The target is a DUF6841 domain-containing protein from an Acidobacteriota bacterium.

Target sequence: MNQTPLQTLLAYVHAFESLRADEVISFYELPCTFIRPDGVWIVQDEATALVLANHLIDHAKGQGYRKTEVCEIAMRTLAPELIELNGVFIRYGESQAELARFGFTYILHGNNNEWKIVVAVAHSAVTATTLLSPAAGE

Starting nanobody, numbered sequentially along the chain: EVQLVESGGGLVQPGGSLRLSCTASGMLYLFGSMGWYRQAPGNQRELAATISNGGRTNYADSVKGRFTISRDKNTVYLQMNSLKPEDTAVYYCHLGLNTLEIGNIDYWGQGTQVTVSS

Modelled complex:
Amino acid sequence: MNQTPLQTLLAYVHAFESLRADEVISFYELPCTFIRPDGVWIVQDEATALVLANHLIDHAKGQGYRKTEVCEIAMRTLAPELIELNGVFIRYGESQAELARFGFTYILHGNNNEWKIVVAVAHSAVTATTLLSPAAGE
Amino acid sequence: EVQLVESGGGLVQPGGSLRLSCTASGMLYLFGSMGWYRQAPGNQRELAATISNGGRTNYADSVKGRFTISRDKNTVYLQMNSLKPEDTAVYYCHLGLNTLEIGNIDYWGQGTQVTVSS
């Protein structure tokens, strides 16, 4: 069964909502690069990925995490096997409390009809900036 | 599990110096900022200094020029010079993961006492 990049992203979101570390890490191709405003790191192997995923999931459980809403999804095809997806994640807890709102930018690499995340950037939710500003239209 | 182990606290005269250190277990330090907060009796815990994964530092105004934070892998240091009685507090090591995906995750040490008195 072939999934599209968008279907893969949504399946990844479902896996995180299930709070199962083994399912979550299955969406990543290792080594995977994680990038944040405060740092860059590479997750080299499955054992390290499981440790990190378990810590994040345990924290989400402690916050009462329930679901993730995905908004403002955009895609760029960089090559037949290389896709960039970006958008906004909103994480909710019990009673629909908003726990987090952030932008994501993922590079997905295609192999044997599967898409896996190889670069995961988390950043502030942002509006695209046009570098060649039109003179009209406010 | 993440454990933060502080050392270097103690009693010192005004004008003296102390060097705090804190070692984080595990590998989460690779993904976060480390730093020091302090809490004097009757007060709220307040930031003293932080250093990001990339080496960017931030200091409370009350300690600028007297304290220097530095980091070597999983160990963070706080060099405290020109100490004043007002610096008397329990100093807590902090590891903060800015996960954006699920919010900030904070880990704390058990604290080390710094006492500045004549």
């Amino acid at each position: 069964m072939n999934q599209t990049p968008l279907q893969t992203l949504l399946a990844y979101v479902h896996a995180f909502e299930s709070l199962r570390a083994d399912e979550v890490i299955s969406f990543y191709e290792l080594p995977c690069t994680f990038i944040r405003p405060d740092g860059v790191w590479i997750v080299q192997d499955e054992a390290t990925a499981l440790v990190l995923a378990n810590h994040l999931i345990d924290h989400a459980k402690g916050q009462g995490y329930r679901k993730t809403e995905v908004c403002e999804i955009a895609m760029r095809t960089l090559a037949p096997e290389l896709i960039e997806l970006n958008g906004v994640f909103i994480r909710y807890g019990e009673s629909q409390a908003e726990l987090a709102r952030f932008g994501f930018t993922y590079i997905l690499h295609g192999n044997n009809n599967e898409w896996k995340i190889v670069v995961a950037v988390a950043h502030s939710a942002v509006t695209a900036t046009t570098l060649l500003s039109p003179a009209a239209g406010e | 599990e993440v454990q933060l182990v502080e050392s270097g606290g103690g009693l010192v005269q005004p004008g003296g110096s102390l060097r705090l250190s804190c070692t984080a277990s595990g590998m989460l330090y690779l993904f976060g900022s480390m730093g020091w907060y302090r809490q004097a009796p009757g007060n709220q815990r307040e930031l003293a200094a932080t250093i990001s994964n990339g080496g960017r530092t931030n200091y409370a105004d009350s300690v600028k020029g007297r304290f220097t934070i530095s980091r070597d892998k999983n160990t963070v240091y706080l060099q405290m010079n020109s100490l004043k009685p007002e610096d008397t507090a329990v100093y807590y090591c902090h590891l903060g993961l800015n996960t954006l995906e699920i919010g900030n995750i904070d880990y704390w040490g058990q604290g080390t006492q710094v006492t500045v008195s004549s």

All structures and effects below come from a prediction model, not from measurement, and real binding may differ.

## Round 1: N98R + E101R

The substitutions N98R + E101R are predicted to weaken binding relative to the starting design. Both put long, positive side chains in the binder's CDR3 loop, replacing a neutral amide and an acid. Neither design settles reliably on the target, so contacts cannot explain the loss, and the starting nanobody remains the running best.

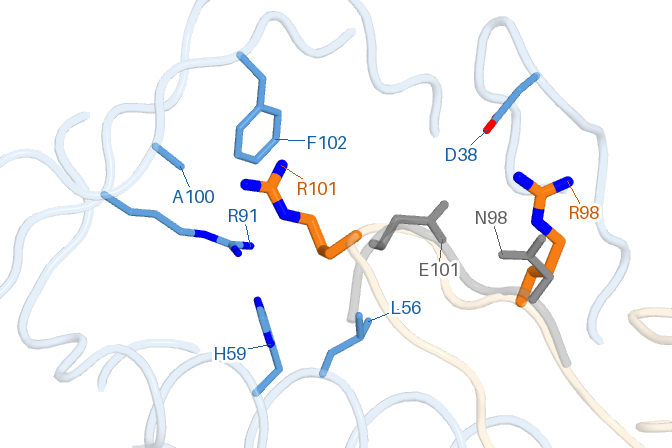
N98R + E101R near target Asp38, Arg91 and Phe102, with the old binder laid onto the new pose, old side chains gray, new ones orange and target residues blue. Only one of the repeated predictions is pictured each time, with dashes for its possible hydrogen bonds; a bond that most other predictions lack is treated as absent in the text.

## Round 2: N53H + I102R

N53H + I102R comes out behind in the prediction. The first substitution adds a ring to CDR2, and the second trades a hydrophobic CDR3 side chain for a charged one. The binder's placement remains too uncertain to suggest a cause, and the pair is dropped.

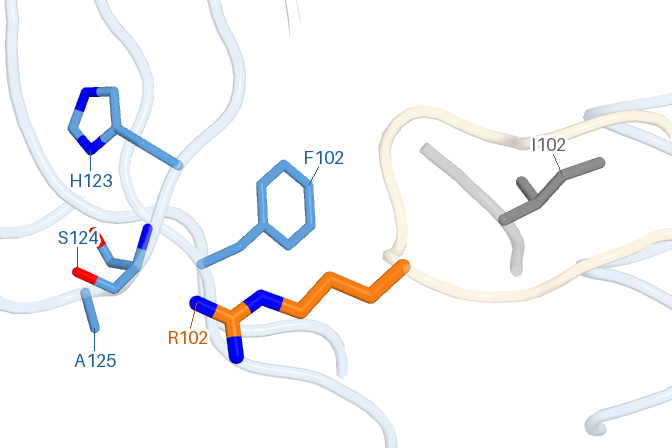
I102R near target Phe102, His123 and Ser124, with the old binder laid onto the new pose.

## Round 3: L28Y + I105N

With L28Y + I105N, the nanobody underperforms in silico. A leucine in CDR1 becomes a larger aromatic residue, while an isoleucine in CDR3 turns polar. There is still no trustworthy binding geometry to interpret, and the starting design stays.

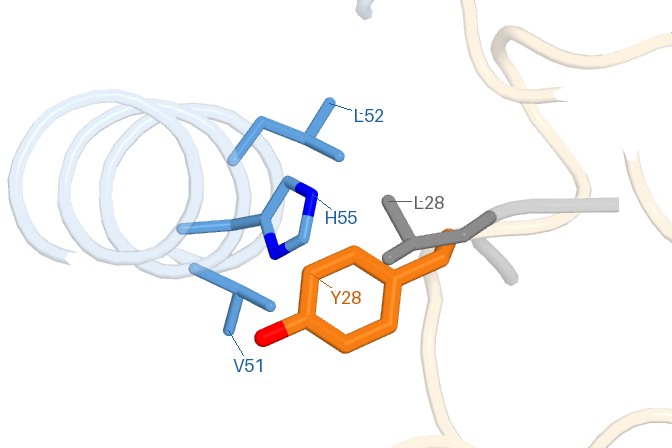
L28Y near target Val51, Leu52 and His55.

## Round 4: F31M + L100V

F31M + L100V leaves predicted binding about the same. Both positions stay hydrophobic, with a flexible chain replacing a ring in CDR1 and a shorter side chain in CDR3. Since neither design docks convincingly, the tie says little about these positions. Neither substitution is kept.

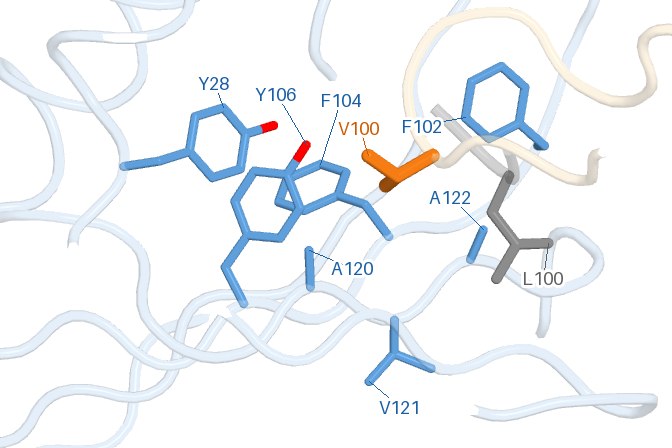
L100V near target Phe102, Phe104 and Ala122, with the old binder laid onto the new pose.

## Round 5: Y29W + G32A

Y29W + G32A, both in CDR1, is predicted to stabilize the complex and becomes the running best. The nanobody now has a credible pose, yet neither new residue touches the target consistently.

The effect may be indirect. Alanine restricts the backbone more than glycine does, which could help position the binder's neighboring Phe31, now packed against target Trp41, Val43, Thr48 and Leu52. The two substitutions arrive together, so neither can take the credit alone.

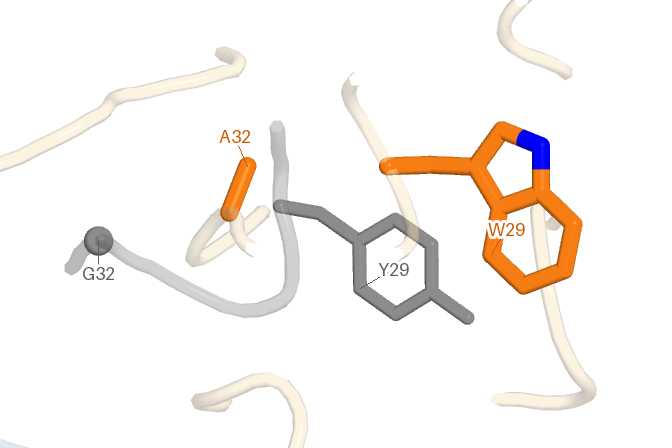
Y29W + G32A, with no target residue close enough to be drawn.

## Round 6: E101D + I102F

The CDR3 pair E101D + I102F makes no clear difference in silico, although the pose shifts. The binder's Glu101 forms a salt bridge with target Arg36, and the shorter Asp101 pairs with Arg91 instead.

The binder's Ile102 rests on target Leu56, His59 and Ala60, whereas its phenylalanine replacement lies against target Phe102, Ala122 and His123. Binder Leu100 moves away from target Pro37 and Ala122 to Phe34 and Ala53. The loop apparently has a second, comparable arrangement, but the running best stays.

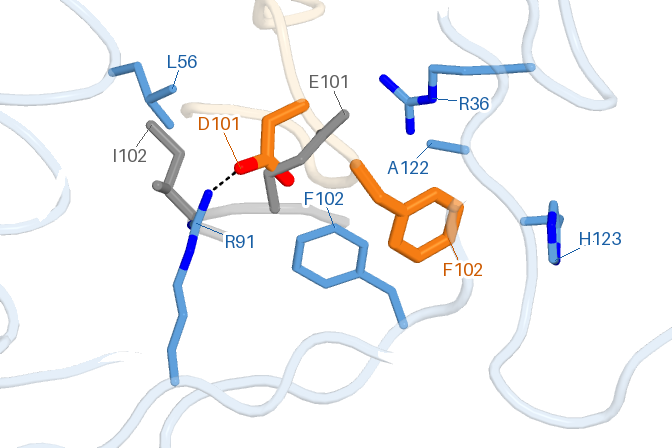
E101D + I102F among target Arg36, Arg91, Phe102 and His123, with the old binder laid onto the new pose.

## Round 7: F31I + N98G

F31I + N98G is predicted to weaken binding sharply and is discarded. In the running best, Phe31 covers the largely hydrophobic patch around target Trp41 and Leu52 and makes a backbone hydrogen bond to Trp41. In CDR3, Asn98 hydrogen-bonds to target Asp38.

The variant has no dependable pose. Isoleucine may fill the patch less well than a flat ring, and glycine may loosen CDR3 as well as removing a polar side chain.

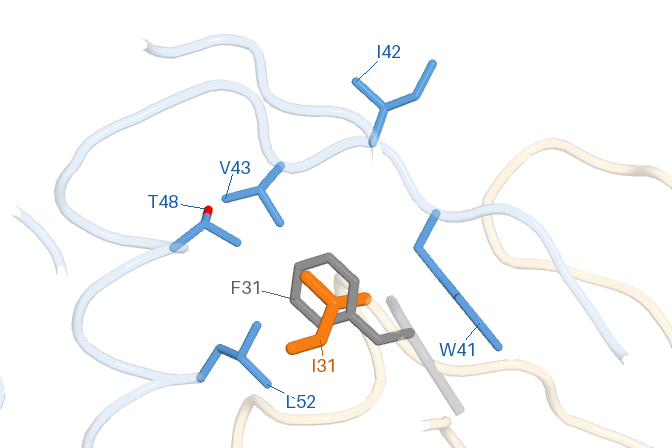
F31I near target Trp41, Val43, Thr48 and Leu52.

## Round 8: N53W + N98K

The prediction puts N53W + N98K behind the running best. The binder's Asn53 only grazes target Val40 and Trp41, and tryptophan is far bulkier. Lysine at 98 might seem a natural partner for target Asp38, but the positive Arg36 is also nearby. The variant's placement is too uncertain to show whether crowding or charge matters, and it is set aside.

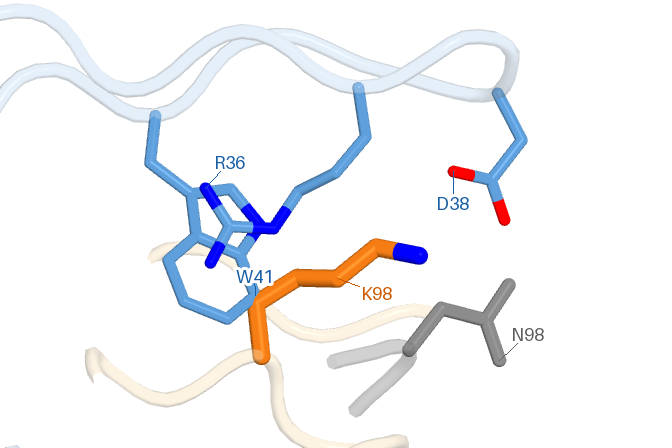
N98K near target Arg36, Asp38 and Trp41, with the variant laid onto the earlier pose.

## Round 9: L28N + I105H

L28N + I105H is predicted to destabilize the complex severely. Both original residues lean on a helical face of the target, Leu28 on Leu52 and His55, and Ile105 on Leu56 and His59. With more polar replacements, the model no longer finds a reliable pose. Losing hydrophobic cover at either site could be responsible, and both original residues stay.

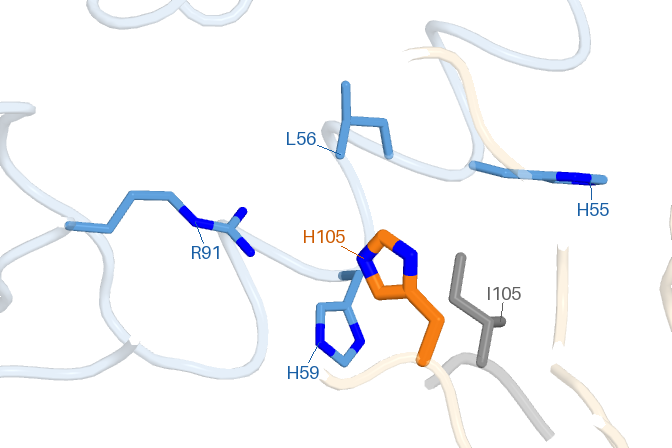
I105H near target His55, Leu56 and His59.

## Round 10: L97I + I105L

L97I + I105L comes out level with the running best in the prediction. These CDR3 swaps change branching while preserving size and hydrophobicity. Binder residue 97 still packs against target Trp41, and Leu105 keeps Leu56 and His59 while also reaching His55. Binder Ile102 loses touch with target Ala60. Both sites seem to tolerate either isomer, but neither substitution is carried forward.

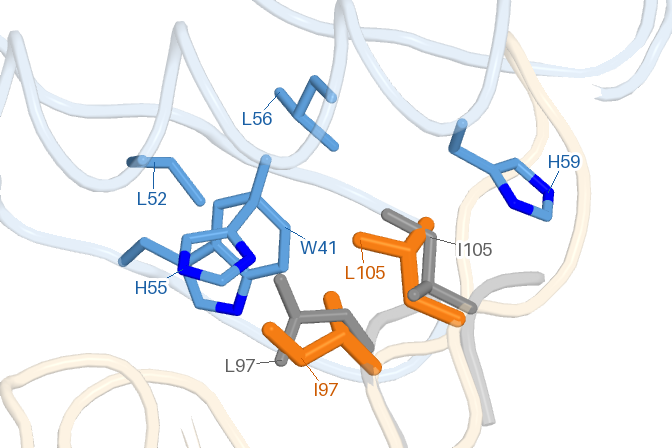
L97I + I105L near target Trp41, His55, Leu56 and His59.

## Round 11: I102L + Y107D

Predicted binding holds steady with I102L + Y107D. Leucine reproduces Ile102's packing on target Leu56, His59 and Ala60, along with its backbone hydrogen bonds to His59 and Gln63.

At the end of CDR3, Asp107 only brushes target His55, to which Tyr107 was hydrogen-bonded, and the salt bridge from binder Glu101 to Arg36 also goes. New packing by binder Leu97 and Ile105 on His55, and by Leu28 on Val51, may compensate. The running best is unchanged.

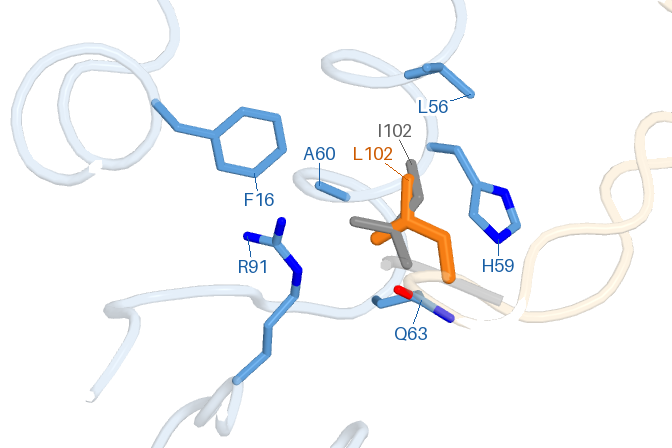
I102L near target Leu56, His59, Ala60 and Gln63.

## Round 12: F31L + I102M

F31L + I102M falls far behind in the prediction and is dropped. Both substitutions are hydrophobic, yet the pose becomes unreliable, leaving no assurance that the patches at target Trp41 and Leu56 stay covered. As in round 7, a large loss accompanies removal of the binder's Phe31 ring from a docked design. That suggests shape matters here, though the flexible methionine could also contribute.

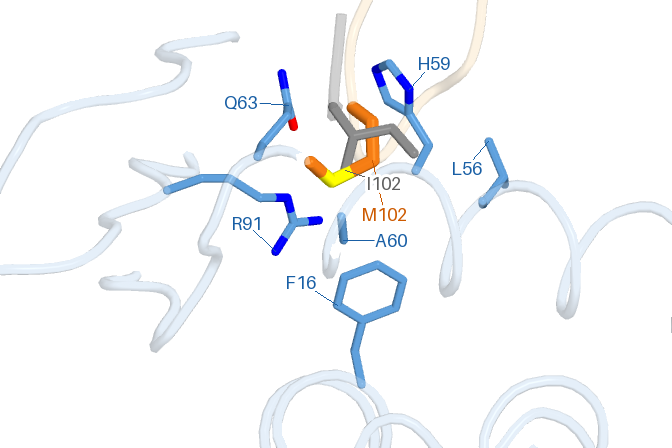
I102M near target Leu56, His59, Ala60 and Gln63.

## Round 13: L28S + E101L

With L28S + E101L, the nanobody underperforms badly in silico. Serine is small and polar where Leu28 packed on target Leu52 and His55, and leucine cannot replace Glu101's salt bridge to target Arg36. Either loss could explain why the binder no longer finds a settled position. Neither substitution is kept.

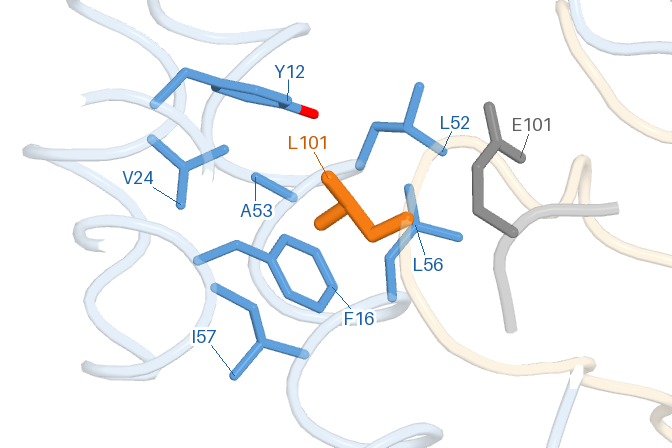
E101L near target Leu52, Ala53 and Leu56, with the variant laid onto the earlier pose.

## Round 14: L100F + N104Y

L100F + N104Y, both in CDR3, is predicted to weaken binding. The binder's Leu100 nestles among target Pro37, Phe102, Ala122 and His123, but the phenylalanine retains only Phe102. Tyr104 hydrogen-bonds to target Asp38, replacing Asn104's backbone bond to His59.

The binder also loses Phe31's backbone bond and Leu97's packing at target Trp41, as well as Glu101's bridge to Arg36. A new bond from binder Arg56 to the backbone of target Pro37 apparently cannot make up for this, and the pair is discarded.

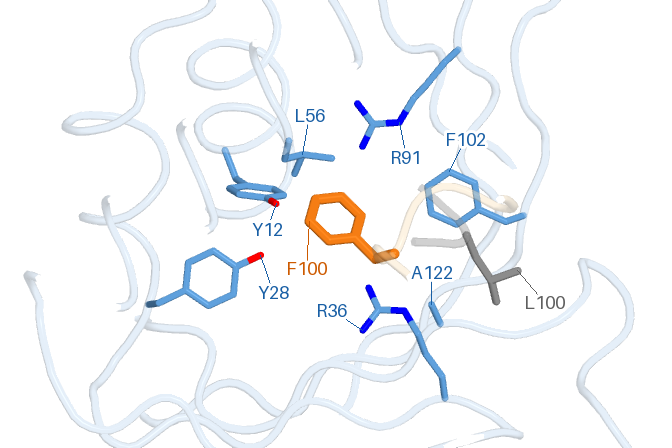
L100F near target Arg36, Phe102 and Ala122.

## Round 15: L100Y + N104T

L100Y + N104T neither strengthens nor weakens predicted binding appreciably. Tyr100 keeps the leucine's packing partners, adds target Arg36 and hydrogen-bonds to the backbone of Ser124, so this site can hold a ring. Meanwhile, Thr104 gives up the backbone bond to target His59, and binder Ile102 slips off Ala60. Gains and losses may cancel, and the running best stands.

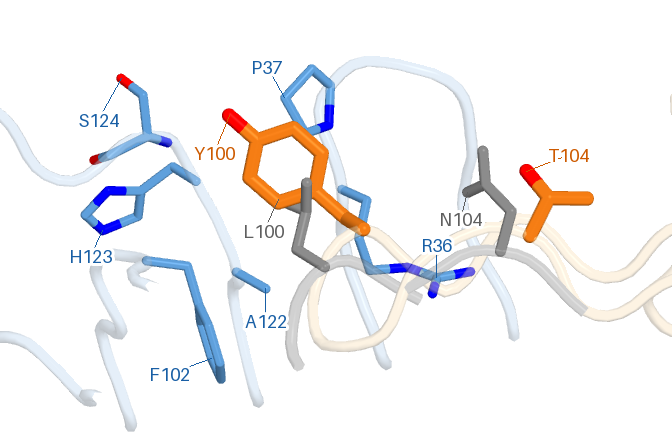
L100Y + N104T with target Arg36, Pro37, Phe102 and Ser124.

## Round 16: E101L + N104T

The combination E101L + N104T is predicted to destabilize the complex and is not retained. Leu101 only skims target Arg91 and Phe102, losing the glutamate's salt bridge to Arg36 and backbone bond to Arg91. Thr104 makes no lasting contact, and binder Leu97 and Ile102 lose contacts too.

Because N104T was tolerated alongside L100Y, suspicion falls on E101L. An acid plausibly suits these target arginines better than a hydrocarbon does, although no variant tests this alone.

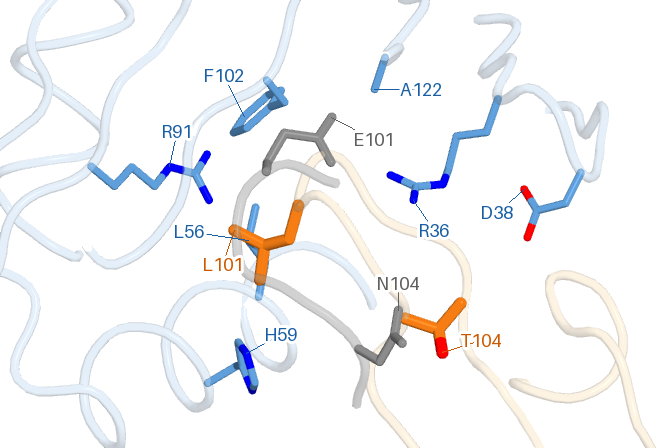
E101L + N104T near target Arg36, His59, Arg91 and Phe102.

## Round 17: L100F + I102L

L100F + I102L is predicted to strengthen binding and becomes the running best. The pose shifts, and the two residues roughly exchange territories. Binder Phe100 now packs on target Phe34, Leu52, Ala53 and Leu56, while binder Leu102 takes over the strand surface at target Phe102, Ala122 and His123.

Binder Leu97 moves from target Trp41 to His55, and Asn98 packs on and hydrogen-bonds to Arg36. Glu101's bridge to Arg36 and Phe31's backbone bond to Trp41 are lost. Neither substitution brought a gain with its earlier partner, so the benefit probably depends on the combination, which seats the ring in a different hydrophobic site.

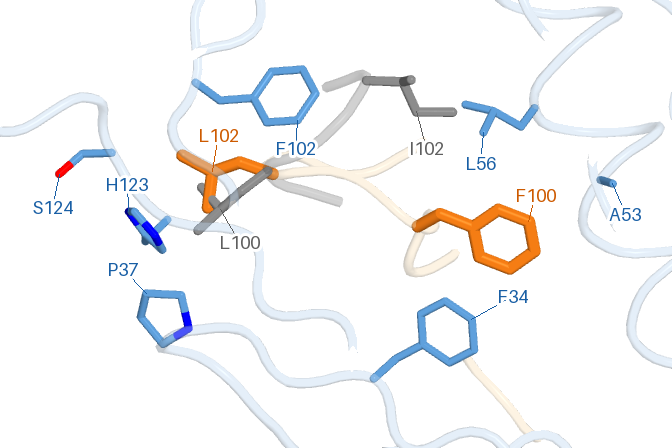
L100F + I102L among target Phe34, Leu56, Phe102 and His123, with the old binder laid onto the new pose.

## Round 18: W29Y + N98P

W29Y + N98P outperforms the running best in silico, and both substitutions are kept. Position 29 returns to its original tyrosine and still makes no consistent target contact. Pro98 gives up the asparagine's interactions with target Arg36 but stays against Trp41. Binder Phe31 regains its backbone bond to Trp41, while Phe100 leaves Ala53.

Proline may brace CDR3 in a useful shape while resting its ring on the tryptophan. Its contribution cannot be separated from that of W29Y.

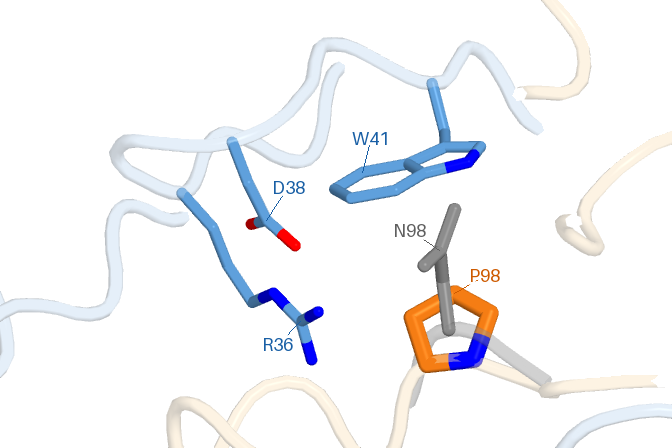
N98P near target Arg36, Asp38 and Trp41.

## The resulting design

The overall best carries G32A + N98P + L100F + I102L. It comes out far ahead of the starting nanobody in the prediction, with a moderately confident interface.

Final sequence: EVQLVESGGGLVQPGGSLRLSCTASGMLYLFASMGWYRQAPGNQRELAATISNGGRTNYADSVKGRFTISRDKNTVYLQMNSLKPEDTAVYYCHLGLPTFELGNIDYWGQGTQVTVSS

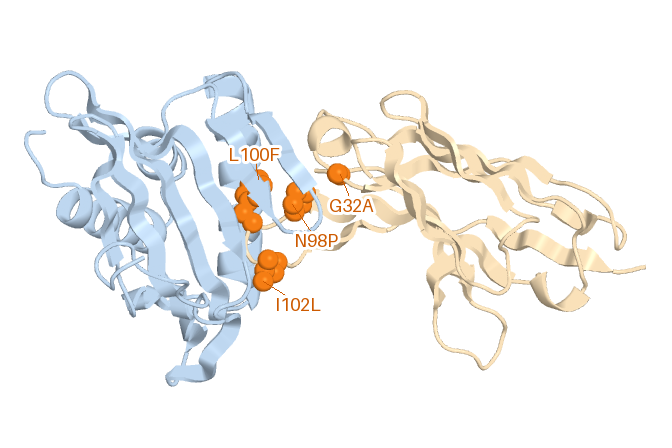
The whole final complex, with the target pale blue, the binder pale orange and side chains that differ from the start as orange spheres.

## What this target wants

The predictions favor hydrophobic cover from CDR1 and CDR3 across the target's helical face and adjoining strands. In CDR1, that means Phe31's aromatic ring against target Trp41, Val43, Thr48 and Leu52, with Met27 on Thr48 and Val51 and Leu28 on His55. The untouching Ala32 may support this loop from behind the interface.

In CDR3, they favor Pro98 against target Trp41, Phe100 on Phe34 and Trp41, and Leu102 on Ala122 and His123. Aliphatic side chains suit binder positions 97 and 105, which rest on target His55, Leu56 and His59. Polar contacts complete the modelled interface: binder Glu101 forms a salt bridge with target Arg91, Asn104 and the Gly103 backbone hydrogen-bond to Arg36, and Tyr107 bonds to His55.

The predictions argue against replacing the binder's Phe31 with leucine or isoleucine, putting polar residues at 28 or 105, removing the acid at 101, and adding positive charge at 98 or 102. Each warning rests on paired substitutions, and the rearrangements of CDR3 suggest that positions 100 and 102 are best chosen together.